# A nanobody against a YecA family protein

## The starting interface

Our starting design was a nanobody of 122 residues, modeled against a YecA family protein from Gammaproteobacteria. All the structures and binding effects we will look at were predicted by computation, and none was measured.

The target sequence: MSSLNPPLFERLSTLLDPLDPAELHGLLCGLLCADRTLTVDTWLAHAAELLDDEALPETARDVLGKFFEYGRTQLDDPDCAATPLLPDDDTPLRQRTEALGKWSQGLLYGLGVSDIVRWAGLSPESQEFLHDATGIAQAGFDRAEATDADETAYTEVVEYLRVGLLLLQLDLNRPTAAHRSRPP

The starting nanobody: QVQLQESGGGSVQAGGSLKLSCAASGRTFSGFSMGWFRQAPGQDREFVATITRRGSADYADSVKGRFTISRDNAKNTGYLQMNSLKPEDTAVYYCAAGVGVGLRPVDEYLYWGQGTQVTVSS

A model of the two together, with the target as the first chain:
């Protein structure tokens, strides 16, 4: 294929350097799950926290603003969940697995800036998802070549994260007191 | 990628005090809960204390009333003040940062320091 049209993830990596697009997407998903009223200014402040003592590059601000609108629209779509922003399928599995871990790290960070007390009211399924996401955030790929089983496992983890995010959105958008019942 | 480095460990006689510090770099940790854990030789890592982003603290029963956890988000640093130290407090102390649903289990913490030795002699 033409070198004049590089894959979207690769283009975003260049535009957002040194920020990782998978980590940024995970961060945005976590922040929006916790607070649907998130503003672009707050988003930019959180994105800048991923940089160690560095200011957010001016060239990145416009891209991050468009990124915010894309991510918000994606999460508001009633017909499908946000799909993790990851390298294309023709990217080596090692790089895709690294991005998957970065996405999970971003998600957990974004949720972590929210009130921790809300976690006690989550369904068992959402609590299990967050525990598993911690493991995924620490995962690596250390084989020289991927097998078909490795490719299948990667796809299953991506789907697991997509569905888990949907479940978490539902739980975090429900009042914790609304489900307490009183005897008649 | 949060890097955590503990300091302030050392040797002290029973009844003494030490203050541990945990400096974070690579990313601010204002968005994380911070925990302290310890590991004596031949034992599993044991929960000591945790502090949420908003400053709420929780302690293991064995240290409650003697240890105080705190954090200074502006300095990207957490602290563990250890008073009335006992020989059974002897261990390697680890700082940790995480977002977990529970704040006591080790597997709810994403980032860990290298540890600092605390030795309490009779």
């Amino acid at each position: 294929m033409s070198s004049l049209n590089p894959p979207l993830f690769e283009r975003l990596s260049t535009l957002l350097d040194p920020l990782d697009p998978a980590e940024l997407h995970g961060l945005l998903c976590g922040l929006l799950c916790a607070d649907r009223t998130l503003t672009v200014d707050t988003w930019l402040a959180h994105a800048a926290e991923l940089l160690d003592d560095e200011a957010l590059p001016e060239t990145a601000r416009d891209v991050l603003g468009k990124f915010f609108e894309y991510g918000r629209t994606q999460l508001d779509d009633p017909d499908c969940a946000a799909t993790p922003l990851l390298p294309d399928d023709d990217t080596p599995l090692r790089q895709r697995t690294e991005a998957l871990g970065k996405w999970s790290q971003g998600l957990l960070y974004g949720l972590g800036v929210s009130d921790i007390v809300r976690w006690a009211g989550l369904s068992p399924e959402s609590q299990e998802f967050l525990h598993d996401a911690t493991g995924i955030a620490q995962a690596g790929f250390d084989r020289a070549e991927a097998t078909d089983a490795d490719e299948t496992a990667y796809t299953e983890v991506v789907e697991y994260l997509r569905v888990g995010l949907l479940l978490l959105q539902l739980d975090l958008n429900r009042p914790t007191a609304a489900h307490r019942s009183r005897p008649p | 990628q949060v890097q955590l480095q503990e300091s302030g460990g050392g040797s002290v006689q029973a009844g003494g005090s030490l203050k541990l510090s945990c400096a974070a770099s690579g990313r601010t940790f204002s968005g994380f809960s911070m925990g302290w854990f310890r590991q004596a030789p031949g034992q599993d890592r044991e929960f000591v204390a945790t502090i949420t982003r908003r400053g709420s603290a929780d302690y293991a029963d064995s240290v409650k009333g003697r240890f105080t956890i705190s954090r200074d988000n502006a300095k990207n640093t957490g602290y563990l003040q250890m008073n009335s130290l006992k020989p059974e407090d002897t261990a390697v102390y680890y700082c940790a940062a995480g977002v977990g649903v529970g704040l006591r289990p080790v597997d709810e913490y994403l980032y860990w320091g290298q540890g600092t030795q605390v030795t309490v002699s009779s």

Numbering runs straight along each chain, without an antibody scheme. At the outset, all three CDR loops touched the target. In CDR1, Arg27 formed a salt bridge with target Glu23 and lay against target Leu50 and Tyr109, while Phe32 leaned on that same tyrosine. In CDR2, Arg53 rested on target Val113 and hydrogen-bonded to the backbone of target Ser114, and Arg54 paired with target Asp115. From CDR3, Val101 met target Trp119, and Leu110 met target Leu108.

Each variant was compared with the best design up to that point, which I will call the parent.

## CDR1 and CDR3 on the target's nonpolar side chains

When R27L was modeled, the complex with the target was destabilized. The binder's arginine had been doing two jobs, pairing its charge with target Glu23 and laying its long stem against target Leu50 and Tyr109. Leucine is shorter and uncharged, so it could plausibly do only part of that work. The variant had no reliable pose in which to check this.

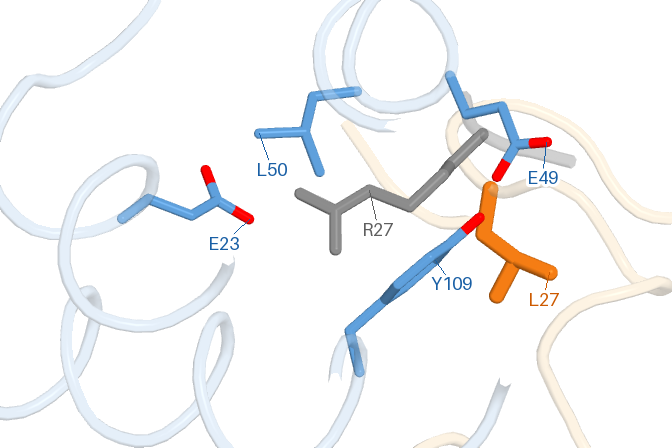
R27L on the parent's pose near target Glu23, Glu49, Leu50 and Tyr109, with the old side chain gray, the new one orange and target residues blue. In every panel, a dashed line is a polar contact in that particular model; the discussion ignores those that don't recur across predictions.

The R27M/L110V variant was predicted to bind less strongly than the parent. Methionine offered much of arginine's reach but again no charge, and valine shortened the binder side chain that had touched target Leu108. Either change could have mattered, and the placement was too uncertain to tell us more.

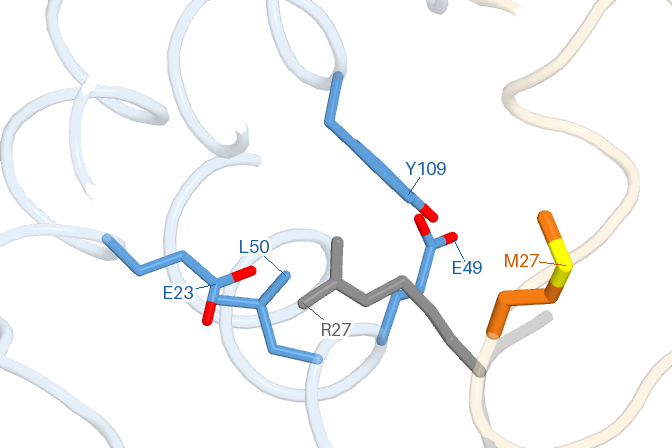
R27M on the parent's pose, with target Glu23, Glu49, Leu50 and Tyr109.

With G100I/V101M in place, predicted binding fell. In CDR3, Gly100 had made no lasting contact, while Val101 had rested against target Trp119. Glycine allows backbone angles that a branched residue resists, so the loop's shape may have suffered. But no clear pose emerged, and the methionine could equally have been responsible.

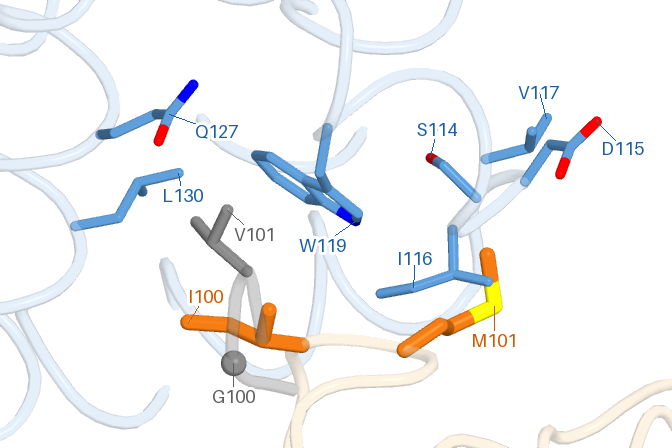
G100I/V101M on the parent's pose, with target residues including Asp115, Ile116, Val117 and Trp119.

Modeling V99P also gave a less stable complex. The binder's Val99 had only grazed target Leu108, Gly112 and Trp119, so there was little contact to lose. Proline restricts the backbone and removes an amide hydrogen, which may have disturbed CDR3, though the model offered no dependable placement to show it.

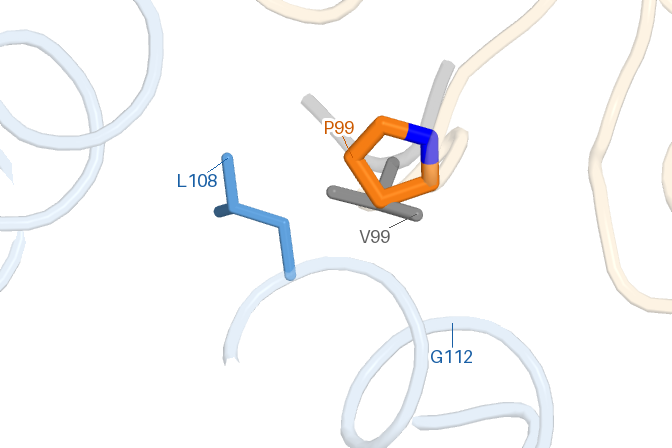
V99P beside target Leu108 and Gly112.

The G100V/L110M variant was expected to be a weaker binder, and its position on the target was unresolved. It put another branched residue in place of the binder's Gly100 and swapped the leucine touching target Leu108 for a more flexible chain. We could not separate the two effects, so the starting design remained the parent.

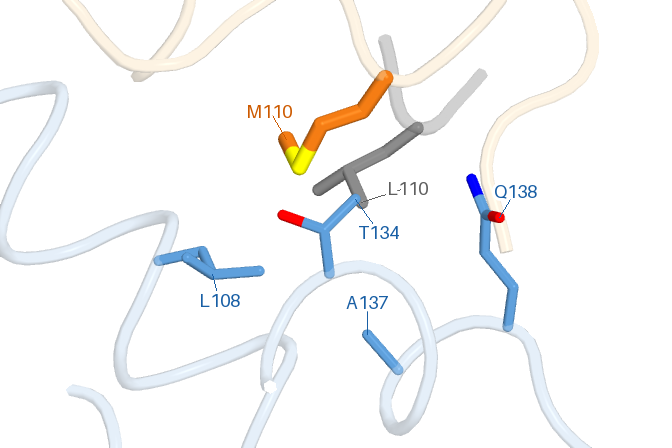
L110M with target Leu108, Thr134, Ala137 and Gln138.

## Around target Gly112 and Asp115

With R53S in place, predicted binding rose sharply. The binder's arginine had lain on target Val113 and reached the backbone of target Ser114. With serine there, the nanobody shifted, and the backbone at position 53 hydrogen-bonded to target Asp115. Binder Thr52 and the backbone of binder Arg54 bonded to that aspartate too, and Arg54 picked up the bond to Ser114.

My reading is that removing a long side chain let CDR2 settle around the carboxylate, which is a good acceptor for hydroxyls and backbone amides. This variant became the parent.

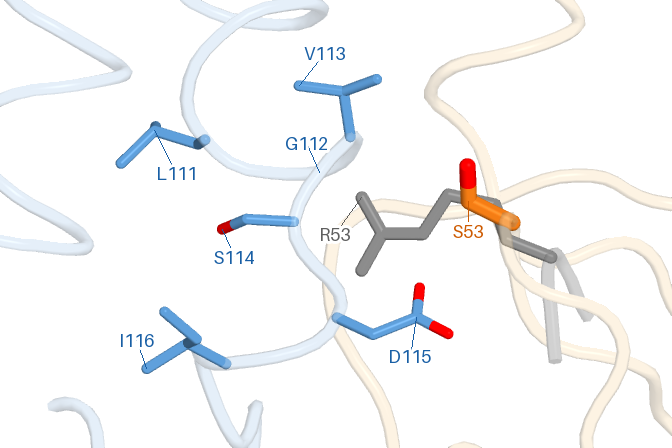
R53S with the target stretch from Leu111 to Ile116, including Asp115.

When G31V was modeled, the complex was greatly destabilized. The binder's glycine had only brushed target Tyr109, Gly112 and Val113, whereas valine pressed against them. Binder Arg54 also regained its salt bridge with target Asp115, and binder Leu110 reached target Trp119.

So what was lost? The bonds from binder Thr52 and Ser53 to target Asp115 disappeared, as did the bond from Arg54 to target Ser114. Added bulk in CDR1 seems to have pried CDR2 away from its partners, at a cost the new contacts did not repay.

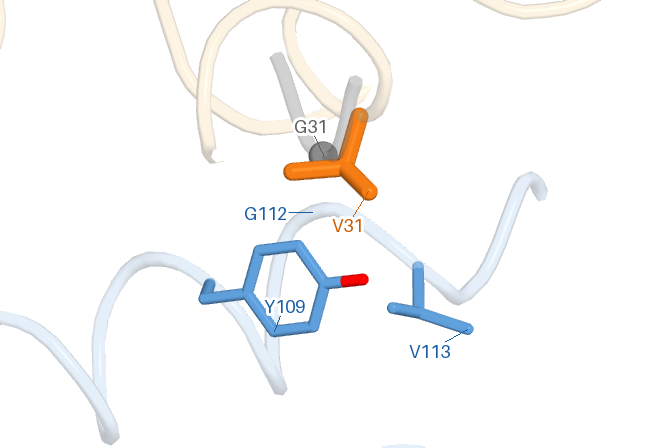
G31V against target Tyr109, Gly112 and Val113.

## The CDR loops and the flanking helices

The P105R/D107G variant was predicted to bind more strongly. Neither proline nor arginine at binder position 105 held a steady contact. At 107, a backbone hydrogen bond to target His131 faded to a light touch, while over in CDR2, Ser53 gained a hydrogen bond to target Asp115.

The local contacts did not explain the gain. A more flexible, more positive CDR3 might have suited this acidic target, but neither edit was tested alone. Both were carried into the new parent.

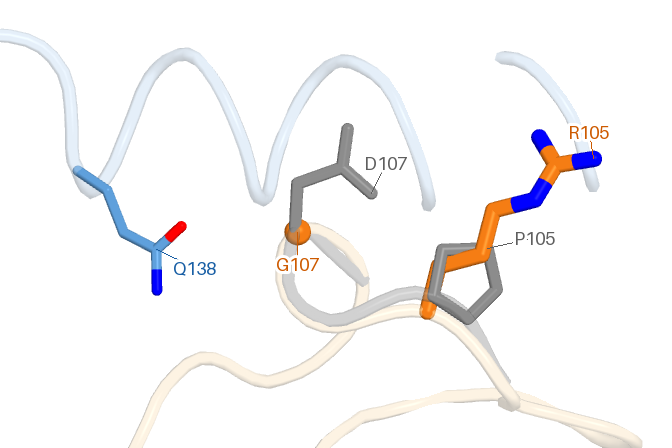
P105R/D107G near target Gln138, with the old binder laid onto the new pose.

With R54W/G100F in place, predicted binding fell steeply. In this parent, binder Arg54 no longer held a steady contact, and binder Gly100 just skimmed target Val117. Two large rings may have crowded the approach, although there was no trustworthy pose to inspect. Every variant that replaced Gly100 had fared worse, but always with a second edit present.

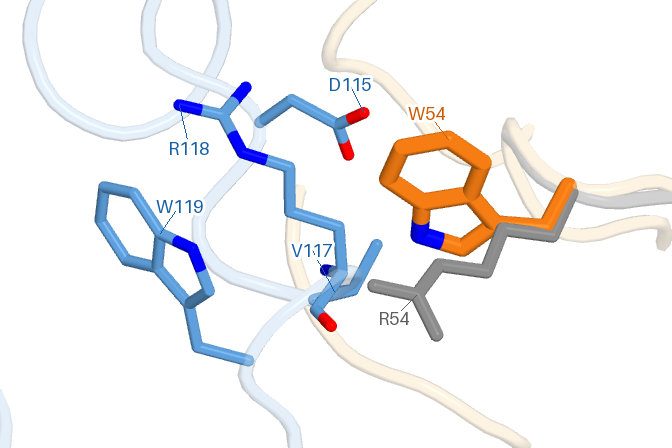
R54W on the parent's pose, with target Asp115, Val117, Arg118 and Trp119.

When Y109K was modeled, the complex lost a great deal of stability. This was the binder's own Tyr109, in CDR3, and it had made no consistent contact with the target. The lysine variant could not be placed with confidence, so contacts gave us no explanation. Perhaps the ring had supported the loop's fold in a way a flexible, charged chain could not.

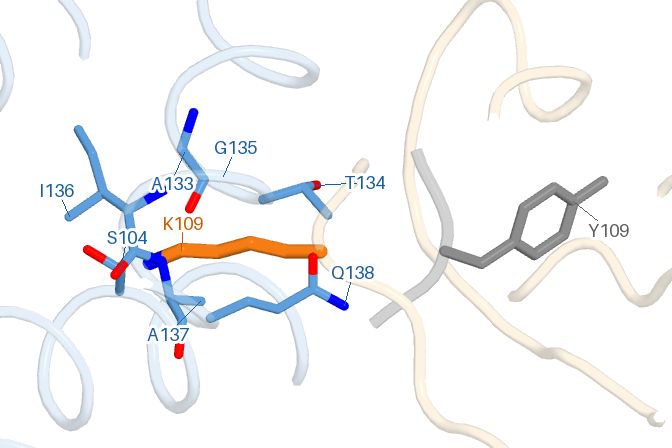
Y109K on the parent's pose, near target Ser104 and the stretch from Ala133 to Gln138.

The F32L/V101W variant was expected to bind less strongly. Binder position 32 made only glancing contact with target Leu108, before and after. At 101, a valine that had grazed target Val117 became a tryptophan lying against target Arg118 and the tail from Ser181 to Pro184. It hydrogen-bonded to the backbones of target Ile116 and Ser181, and its own backbone paired with those of target Val117 and Trp119. Binder Gly31 and Ser53 also gained bonds to the target backbone.

That richer interface did not account for the decline. Holding a possibly mobile tail may have been costly, or the ring at position 32 may have been missed.

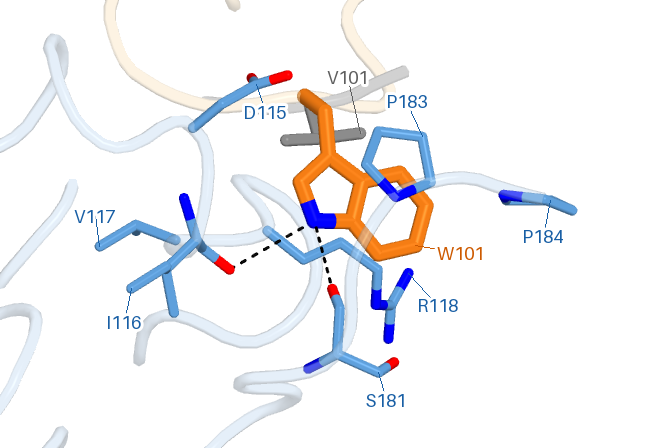
V101W with target Asp115 to Arg118, Ser181, Pro183 and Pro184, the old binder laid onto the new pose.

With F32W in place, predicted binding dropped. The binder's phenylalanine had lightly touched target Leu108, and tryptophan spread across target Leu108, Tyr109 and Gly112. More contact again failed to help. The larger ring may have fitted this helix surface awkwardly, and Phe32 stayed.

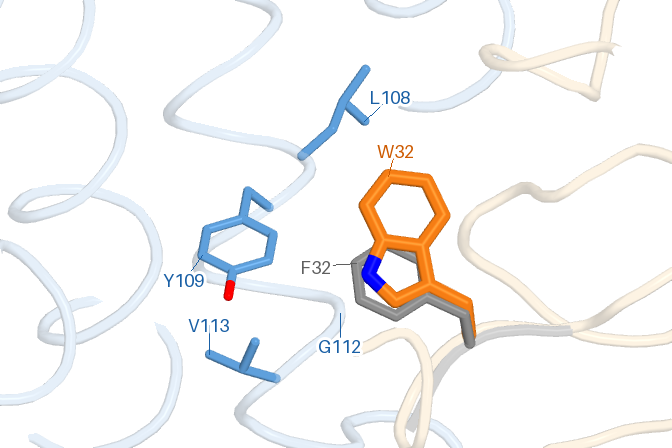
F32W against target Leu108, Tyr109, Gly112 and Val113.

When E108D was modeled, the complex was stabilized. The binder's glutamate had found no regular partner, but aspartate hydrogen-bonded to target His131. Binder Arg105 now also bonded to and lay against that histidine, and binder Leu110 reached target Gln138. The charge was unchanged, so the likely benefit was geometric, with the shorter chain holding its carboxylate where the histidine could use it. This variant became the parent.

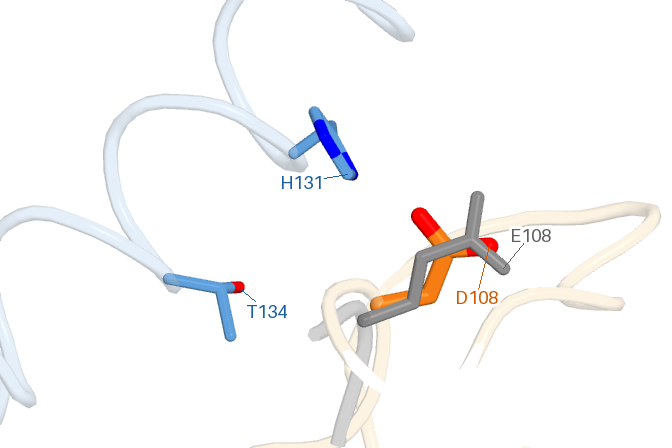
E108D with target His131 and Thr134.

## The CDR2 contact and its neighbors

The S53V/Y111F variant was predicted to bind about as strongly as the parent. Valine lacked the hydroxyl of the binder's Ser53, but it rested on target Asp115 and hydrogen-bonded to it through the backbone. Binder position 111 went from brushing target Gln105 and Tyr109 to lying against target Thr134.

The pose moved as well. Binder Arg27 gained a salt bridge with target Glu23 and a bond to the backbone of target Leu50, while binder Phe32 traded target Tyr109, Gly112 and Val113 for Leu108. Gains and losses apparently balanced, and the parent was kept.

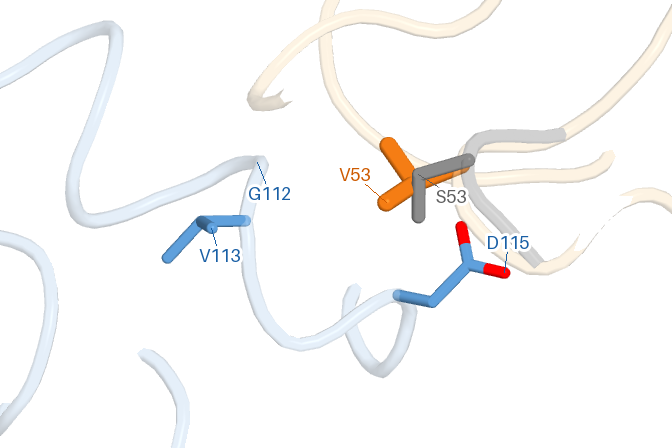
S53V with target Gly112, Val113 and Asp115, the old binder laid onto the new pose.

With G31A/S53K in place, predicted binding fell a long way. The binder's Gly31 had skimmed target Gly112, Asp115 and Val117, and alanine pressed on target Gly112 and Val113. Lysine, despite its charge, gave up serine's bond to target Asp115, instead reaching the backbones of target Gly112 and Ser114 and lying against Ile116.

In the shifted pose, binder Arg27 paired with target Glu23, binder Val99 exchanged target Ile116 for Gly112 and Trp119, and binder Phe32 left target Gly112 and Val113. Both edits added bulk where smaller residues had done better, so either could have been the cause.

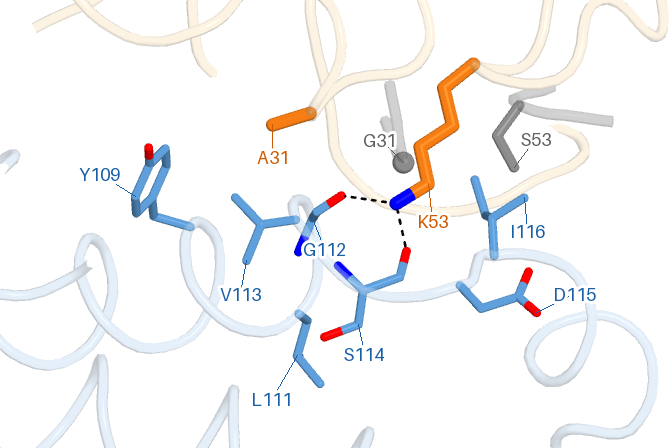
G31A/S53K with target Tyr109 and the stretch from Leu111 to Ile116.

## The interface as a whole

The best design overall carried R53S/P105R/D107G/E108D. It had a confidently modeled interface and was predicted to bind far more strongly than the start.

Its sequence: QVQLQESGGGSVQAGGSLKLSCAASGRTFSGFSMGWFRQAPGQDREFVATITSRGSADYADSVKGRFTISRDNAKNTGYLQMNSLKPEDTAVYYCAAGVGVGLRRVGDYLYWGQGTQVTVSS

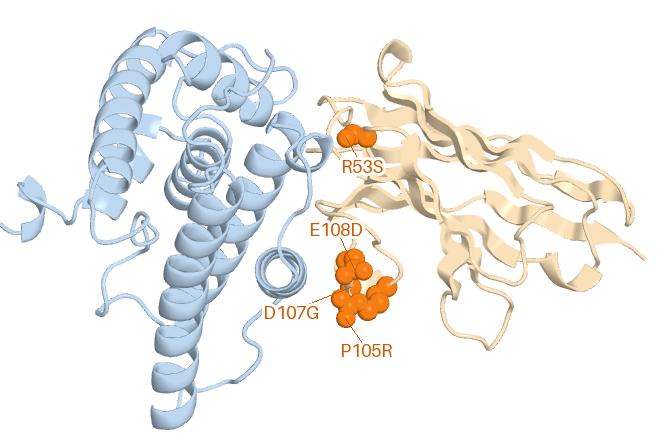
The whole final complex, with the target pale blue, the binder pale orange and the side chains that differ from the start as orange spheres.

So what did this target want? The predictions favored nonpolar contact along its helices, with binder Phe32 on target Tyr109, Gly112 and Val113, and the stem of binder Arg27 on target Leu50 and Tyr109. In CDR3, medium-sized aliphatic residues served: Val99 on target Leu108, Ile116 and Leu130, Val101 on target Val117, and Leu110 on target Leu108 and Gln138.

They also favored well-placed polar contacts. Target Asp115 suited a compact residue at binder position 53, with serine preferred to arginine and valine tolerated in a paired edit. Target His131 suited a short acid at binder position 108, joined by Arg105. The binder's Tyr109 was worth keeping, although its contact in the final model, with target Gln138, came through the backbone.

The predictions argued against bulk at binder position 31, a long side chain at 53, tryptophan at 32, proline at 99, lysine at 109 and nonpolar replacements for Arg27. Less firmly, they favored leaving Gly100 alone. Larger side chains often touched more of this target, yet the models preferred designs in which the loops seemed to have room to settle.